Interviewer: The target is the probable glycine cleavage system H protein.

Target sequence: MADNSEVRDDLRYTVNDEWAKAEGGNVRVGITDHAQEQLTDIVFVELPKAGTKVRQGEVIGQVESVKTVAAINAPVSGEIVQVNEELEDAPQKFNESPYGEGWLAVIKMDDPSEYDGLLDADGYRKKLSE

Starting minibinder: SRARVKREINRRSRALLRLLTAGDPALVEEMKRMIYEIMDMIRRSGLDMDYYMVVLEMMLADLQ

Backbone model:
Amino acid sequence: MADNSEVRDDLRYTVNDEWAKAEGGNVRVGITDHAQEQLTDIVFVELPKAGTKVRQGEVIGQVESVKTVAAINAPVSGEIVQVNEELEDAPQKFNESPYGEGWLAVIKMDDPSEYDGLLDADGYRKKLSE
Amino acid sequence: SRARVKREINRRSRALLRLLTAGDPALVEEMKRMIYEIMDMIRRSGLDMDYYMVVLEMMLADLQ
């Protein structure tokens, strides 16, 4: 049964409620609409640093809400090449626009096959219903 | 400076969030005092932190 959270058909997803969007050899990363709904009001973020090399599943950031603290994990291995620094001053963008202004980082992929292995939208919807 | 004041507001707010998450009822009055102090710092600073003011007010209401 759907929980009214939005799942976009053009993205890939992790089991930890991150979304990933391939942009050439890069992947844009954020938290899903489901994730921000579960966290409630997000007040702080710990962003990764551009230039950092990460492995798939590695913690690359953290969000703090009024309710809890949650890690954000890398959906693919690579190098962080861009970070959304606006989130430090406006963390509510995670809540207001999780798939738009609420993006966290861009990773230059080491291994594109890792992206192909992520959940598609139907797989993520099935995960949310379980 | 405004940057220094903003950094101090954020530092205090993170400390407050950690206490709220721990949920020790013996610290409720201290947490309320911290909220009032942070709200006062924001008001005096002139910084545009309306979102944080709303969040702080919600936290205060939950403690009362």

All structures and binding effects here are predictions, not measurements, and may be mistaken.

The first variant is S13Y+M58H. Binder Ser13 rests on the target's Phe44, and binder Met58 grazes the target's Asp41. What happens?

Designer: It is inferior to the start by the score. No reliable binding pose emerges, so contacts cannot explain the loss, and neither change can be blamed alone.

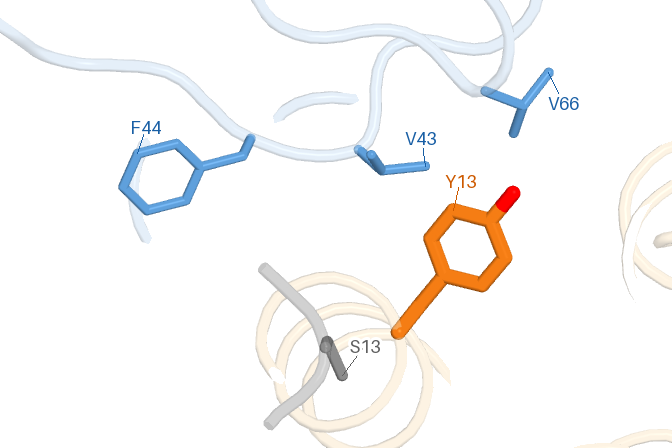
S13Y near target Val43, Phe44 and Val66, with the old side chain gray, the new one orange and target residues blue. Each close-up shows one of several predicted models, with close polar atoms joined by dashes; some don't hold up in repeat predictions, and the text doesn't count them.

Interviewer: What about N10K+T21I, both in helix 1? Asn10 lies against the target's Phe44, while Thr21 has no lasting contact.

Designer: This is superior by the score and becomes the best design so far. Lys10 keeps the Phe44 contact, hydrogen-bonds to the backbone of target Glu88 and forms a salt bridge with target Asp89. Ile21 meets the target's loop at Lys67 and Thr68. Charge pairing and added packing may both help.

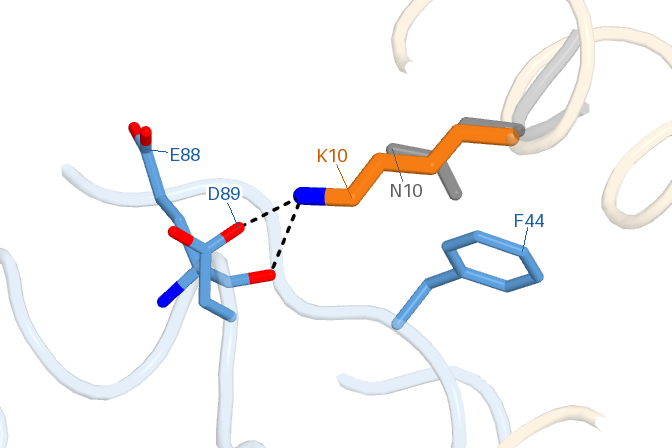
N10K with target Phe44, Glu88 and Asp89.

Interviewer: Building on that, S13V+L17K? Ser13 touches target Phe44, and Leu17 spans target Phe44, Glu64, Ser65 and Val66.

Designer: By the score, it is inferior. Val13 still touches Phe44. Lys17 gains a salt bridge to Glu64 but leaves Phe44 and Ser65, while binder Arg14 loses its bridge to target Glu46. The new charge pair probably cannot repay those losses.

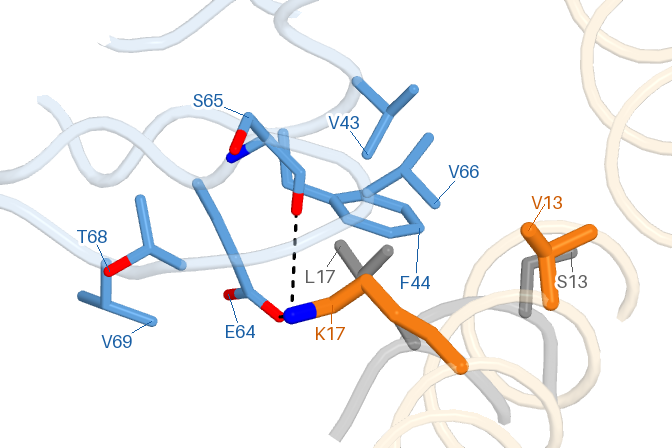
S13V+L17K with target Phe44, Glu64, Ser65 and Val66.

Interviewer: And I21R+Y52F? Ile21 contacts target Lys67 and Thr68. Tyr52, in helix 3, touches target Val43 and Phe44 and hydrogen-bonds to the Val43 backbone.

Designer: The score is about level, so neither change is kept. Arg21 lies along the same loop and bonds to the backbone of target Ser65. Phe52, lacking a hydroxyl, retains only the packing against Val43. Gain and loss may cancel.

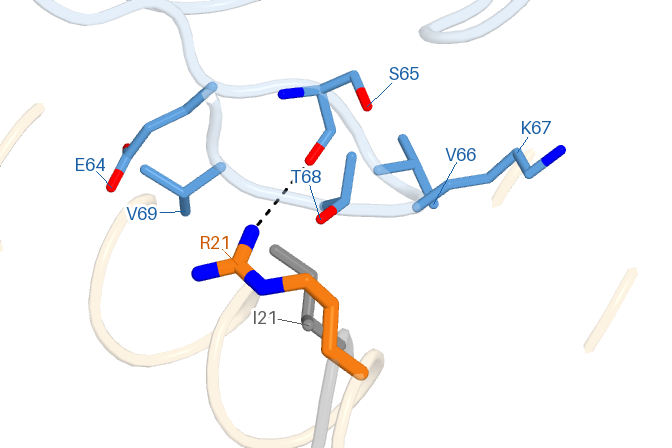
I21R beside the target stretch from Glu64 to Val69.

Interviewer: How does L17S fare alone, given that leucine's contacts with target Phe44, Glu64, Ser65 and Val66?

Designer: It is far inferior by the score, and the binder can no longer be placed with confidence. Serine is probably too small and polar to cover the surface that leucine buries.

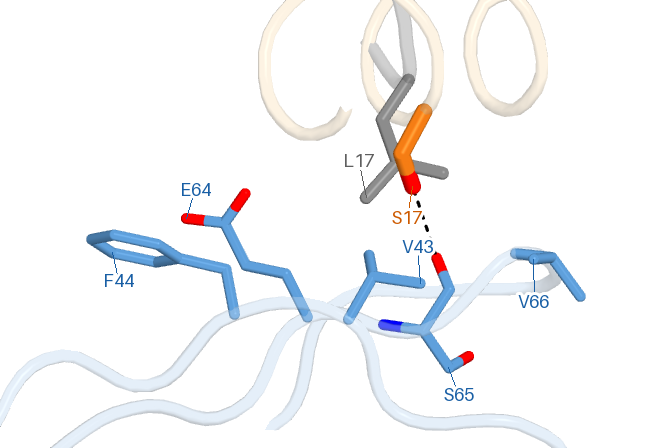
L17S with target Val43, Phe44, Glu64, Ser65 and Val66.

Interviewer: Take L20Y+V54Y. Leu20 in helix 1 just brushes target Val66, and Val54 in helix 3 makes no consistent contact.

Designer: That variant is far superior by the score, and both changes carry forward. Tyr20 settles against Val66, while Tyr54 only skims target Asp41. Binder Leu17 also reaches target Val43, and binder Met58 reaches Val66. Fuller burial of these two valines is a plausible cause, though the tyrosines' contributions cannot be separated.

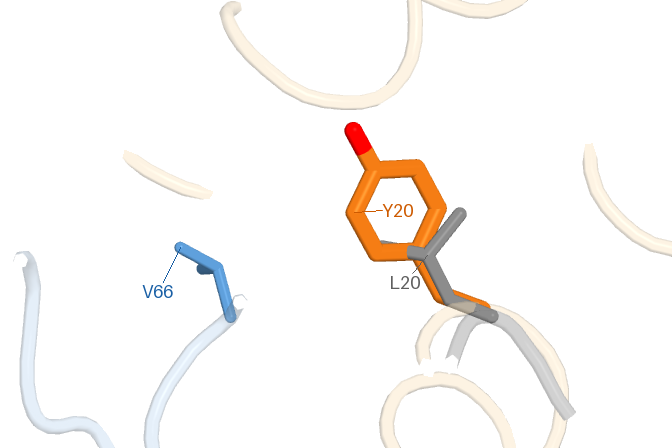
L20Y with target Val66.

Interviewer: What does S13F do, replacing the serine that sits against target Phe44?

Designer: It is superior by the score, giving a new best design so far. Phe13 covers both Val43 and Phe44 on the target's strand, a nonpolar patch that likely suits an aromatic ring. The earlier tyrosine here carried an extra hydroxyl and came with M58H in a different background, so it isn't a clean comparison.

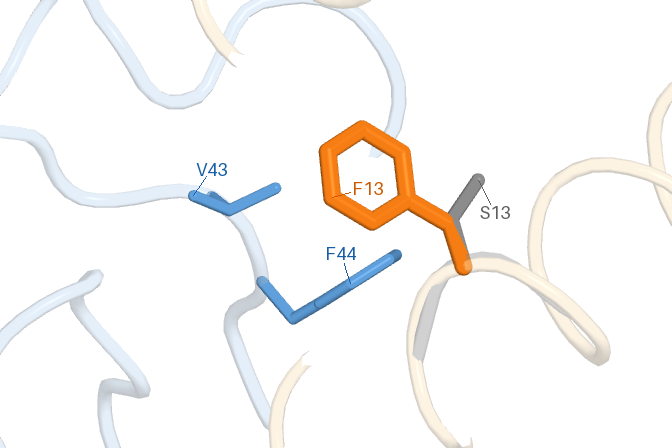
S13F with target Val43 and Phe44.

Interviewer: Consider Y51K in helix 3. Tyr51 nestles against the target's Ile42, Pro91 and Gln92 and hydrogen-bonds to the Ile42 backbone.

Designer: The result is far inferior by the score. Lys51 hardly reaches Ile42 and Gln92, and the hydrogen bond disappears. A flexible, charged chain seems a poor substitute for a ring that fills the space between the target's loop and helix while positioning a hydrogen-bonding group.

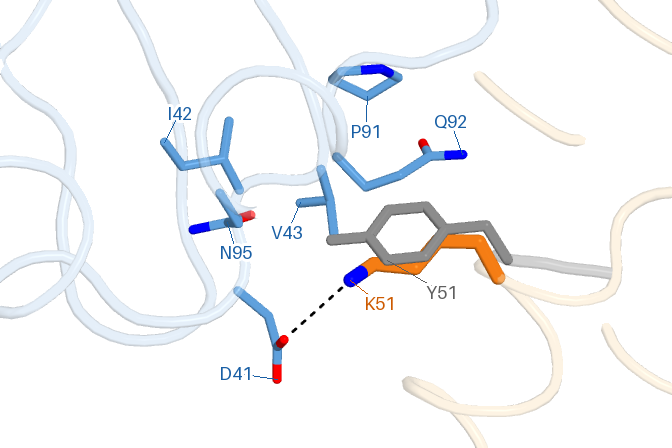
Y51K with target Ile42, Pro91 and Gln92.

Interviewer: What of A15E+R44N? Neither binder residue, Ala15 in helix 1 or Arg44 in helix 2, regularly touches the target.

Designer: The score is essentially unchanged, and the best design so far stays. The new residues make no lasting contact either, which probably explains why altering their charge matters little.

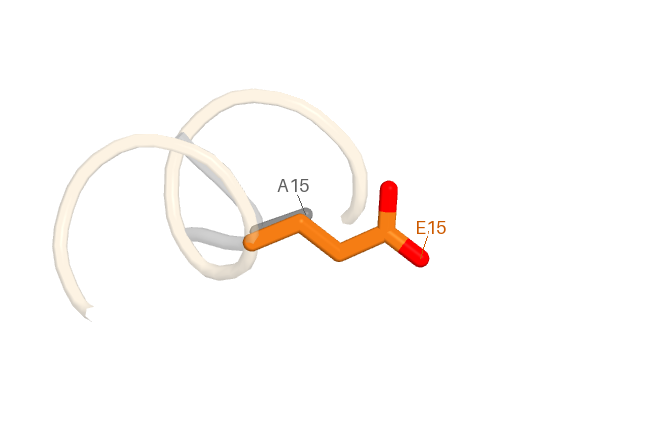
A15E, with no target residue near enough to be drawn.

Interviewer: How about R14K+Y51L? Arg14 in helix 1 lies across target Phe44, Glu46 and Glu64, forming salt bridges with both glutamates. Tyr51 holds target Ile42, Pro91 and Gln92.

Designer: By the score, this is far inferior. Lys14 keeps Phe44 but bridges only Glu64. Leu51 keeps Pro91 and Gln92, but its side chain cannot hydrogen-bond to Ile42. Each site loses a polar link, and either loss could matter.

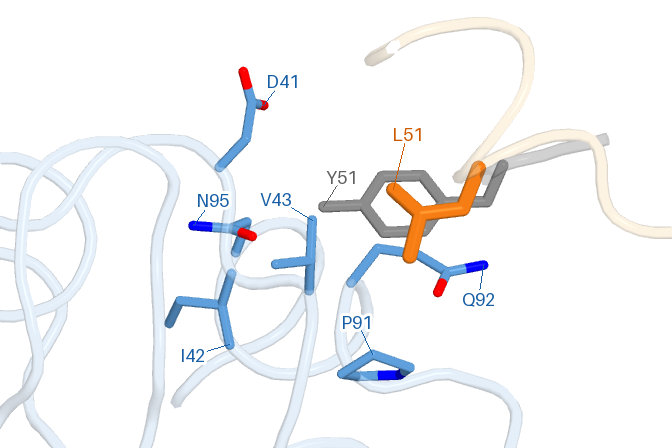
Y51L with target Ile42, Pro91 and Gln92.

Interviewer: And I21R+Y51H? Ile21 leans on target Lys67 and Thr68, and Tyr51 joins target Ile42, Pro91 and Gln92.

Designer: It comes out inferior by the score. Arg21 again bonds to the backbone of target Ser65. His51 preserves the Ile42 hydrogen bond but packs only against Gln92. Since Arg21 appeared earlier in a neutral pair, the smaller ring at 51 is the likelier cause.

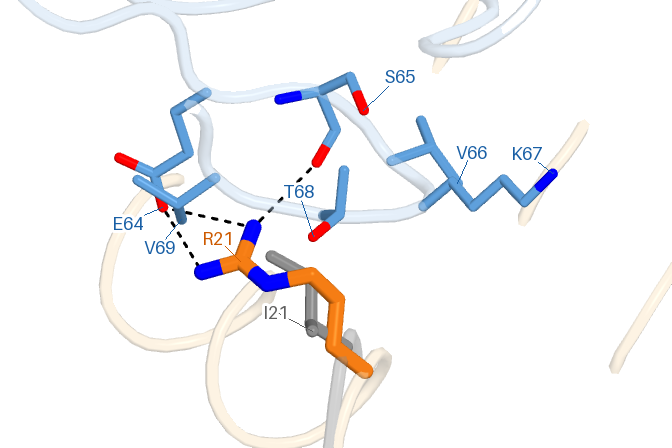
I21R with target Ser65, Val66, Lys67 and Thr68.

Interviewer: What happens with L17K+M58L? Leu17 now covers target Val43, Phe44 and Glu64 through Val66, while Met58 in helix 3 touches target Asp41 and Val66.

Designer: That pair is far inferior by the score. Lys17 bridges Glu64 and bonds to the Ser65 backbone but gives up Val43, and Leu58 merely grazes Asp41. Lost hydrophobic cover apparently outweighs the polar gains, though both changes could share the cost.

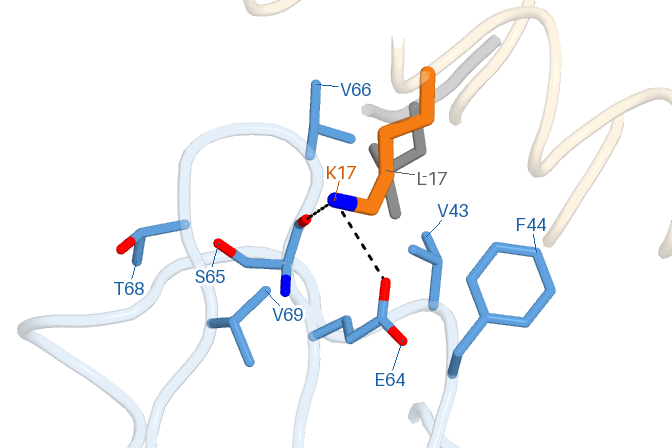
L17K with target Val43, Phe44, Glu64, Ser65 and Val66.

Interviewer: Take F13V+I21Q. Phe13 lies over target Val43 and Phe44, and Ile21 against target Lys67 and Thr68.

Designer: This one is inferior by the score. Val13 reaches only Phe44. Gln21 hydrogen-bonds to target Glu64 and the Ser65 backbone but lets go of Thr68. Reduced nonpolar packing may be responsible, consistent with the benefit of S13F alone.

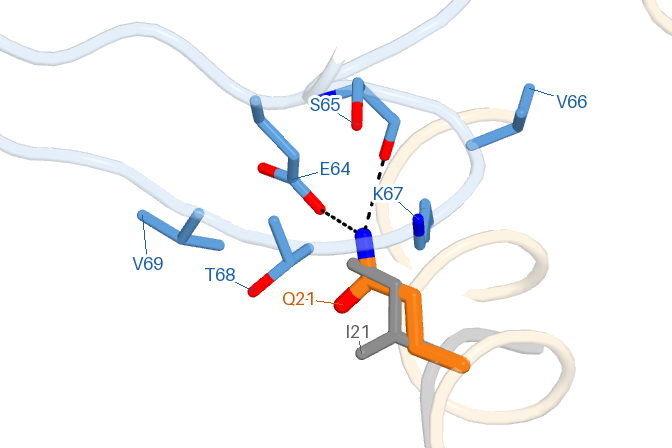
I21Q with target Glu64, Ser65, Lys67 and Thr68.

Interviewer: What about Y52M+Y54R? Tyr52 now touches target Val43 and bonds to the backbone of target Glu88. Tyr54 only brushes target Asp41.

Designer: By the score, the variant is inferior. Neither new side chain engages the target consistently, and binder Tyr20 loses its packing against target Val66. One or both of the replaced rings may help seat the binder.

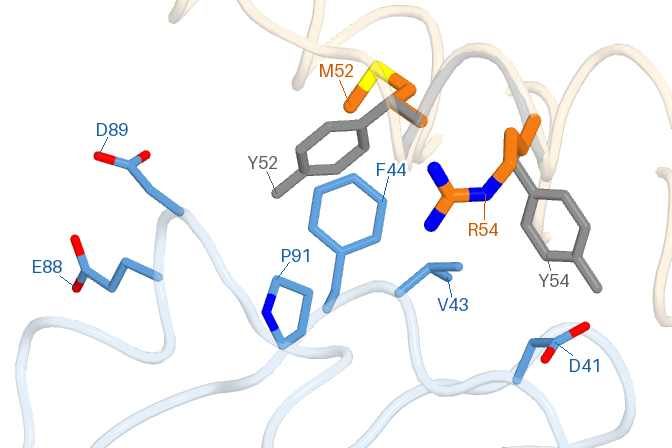
Y52M+Y54R with target Asp41, Val43, Phe44 and Glu88.

Interviewer: And R18F+Y51W? Arg18 in helix 1 has a glancing contact with target Glu64, and Tyr51 sits among target Ile42, Pro91 and Gln92.

Designer: It roughly ties by the score and is not carried forward. Phe18 meets target Val69. Trp51 keeps the Ile42 backbone bond and rests against target Asp41 and Gln92. A large ring with a hydrogen-bond donor seems able to stand in for tyrosine, although Phe18 could be masking a cost.

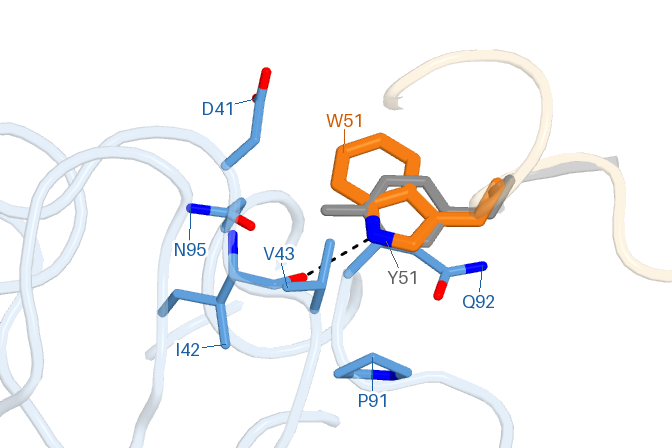
Y51W with target Asp41, Ile42 and Gln92.

Interviewer: How does R14W+Y52H fare? Arg14 covers target Phe44 and pairs with target Glu46 and Glu64, while Tyr52 contacts target Val43 and Glu88.

Designer: It is far inferior by the score. Trp14 keeps Phe44 and hydrogen-bonds to Glu64, but both salt bridges vanish. His52 scarcely touches target Val43 and Asp89. Removing a positive charge beside two glutamates is probably costly, and the weaker contact at 52 may add to that.

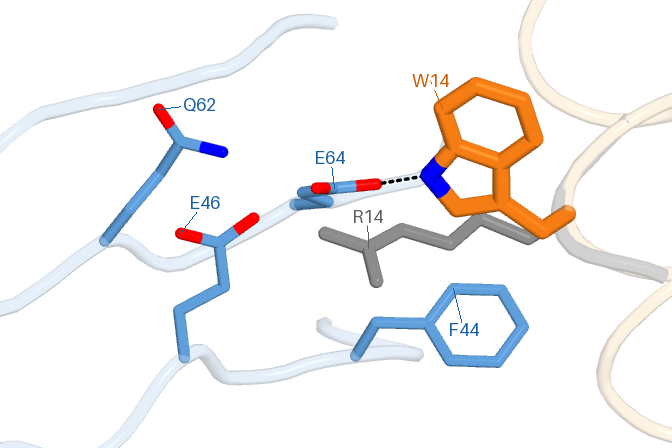
R14W with target Phe44, Glu46, Gln62 and Glu64.

Interviewer: Consider K6Y+Y51L. Lys6 in helix 1 forms a salt bridge with target Asp89, and Tyr51 bonds to the backbone of target Ile42.

Designer: The combination is far inferior by the score. Tyr6 touches and hydrogen-bonds to Asp89, without the charge pairing. Leu51 contacts target Val43 and Pro91 but loses the backbone bond. Both variants with Leu51 fall sharply, which casts suspicion on it without isolating it.

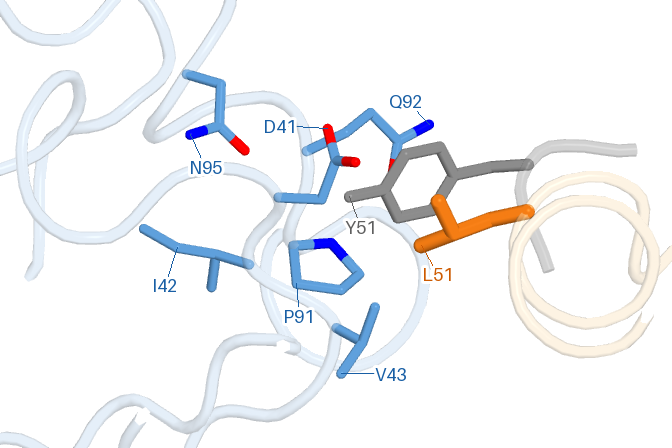
Y51L with target Ile42, Val43 and Pro91.

Interviewer: What about R14E+Y51S? Arg14 bridges target Glu46 and Glu64, and Tyr51 fits against target Ile42, Pro91 and Gln92.

Designer: By the score it is far inferior, with no dependable pose from which to read contacts. Glu14 would plausibly repel the two glutamates, and serine is probably too short to replace the tyrosine.

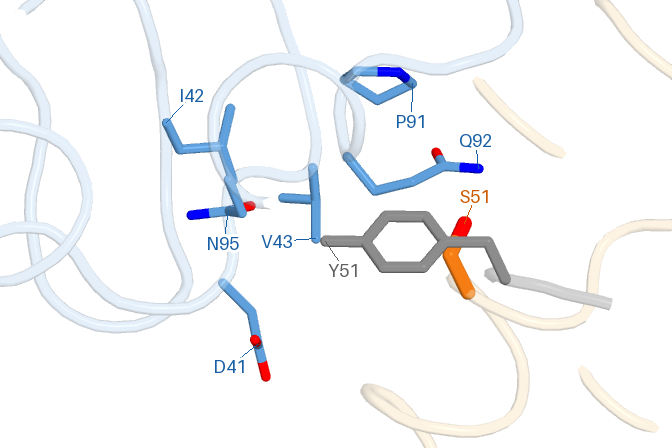
Y51S with target Ile42, Pro91 and Gln92.

Interviewer: Which design is best overall?

Designer: The one carrying N10K+S13F+L20Y+T21I+V54Y. It is far superior to the start by the score, and its interface is predicted with confidence.

Its sequence: SRARVKREIKRRFRALLRLYIAGDPALVEEMKRMIYEIMDMIRRSGLDMDYYMYVLEMMLADLQ

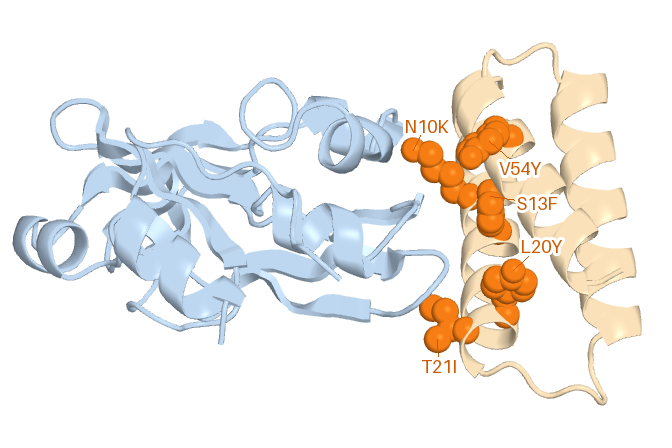
The whole final complex, with the target pale blue, the binder pale orange and side chains that differ from the start as orange spheres.

Interviewer: What does this target want from a binder?

Designer: The predictions favor nonpolar cover over the target's Val43, Phe44 and Val66. Binder Phe13 and Leu17 provide the core, supported by Tyr20, Tyr52, Met58 and Met59, while Ile21 extends the packing to target Lys67 and Thr68. Around that patch they favor positive charges: binder Arg14 for target Glu46 and Glu64, and binder Lys6 and Lys10 for target Asp89. At binder position 51 they favor a large aromatic that can hydrogen-bond to the target's Ile42 backbone, meaning tyrosine or possibly tryptophan.

They disfavor serine or lysine at binder position 17, even when lysine gains a salt bridge, as well as small or nonaromatic residues at 51 and replacement of Arg14. The evidence is firmest at 13, 17 and 51, where single changes isolate the effect, and the rest is inferred from paired changes and modelled contacts.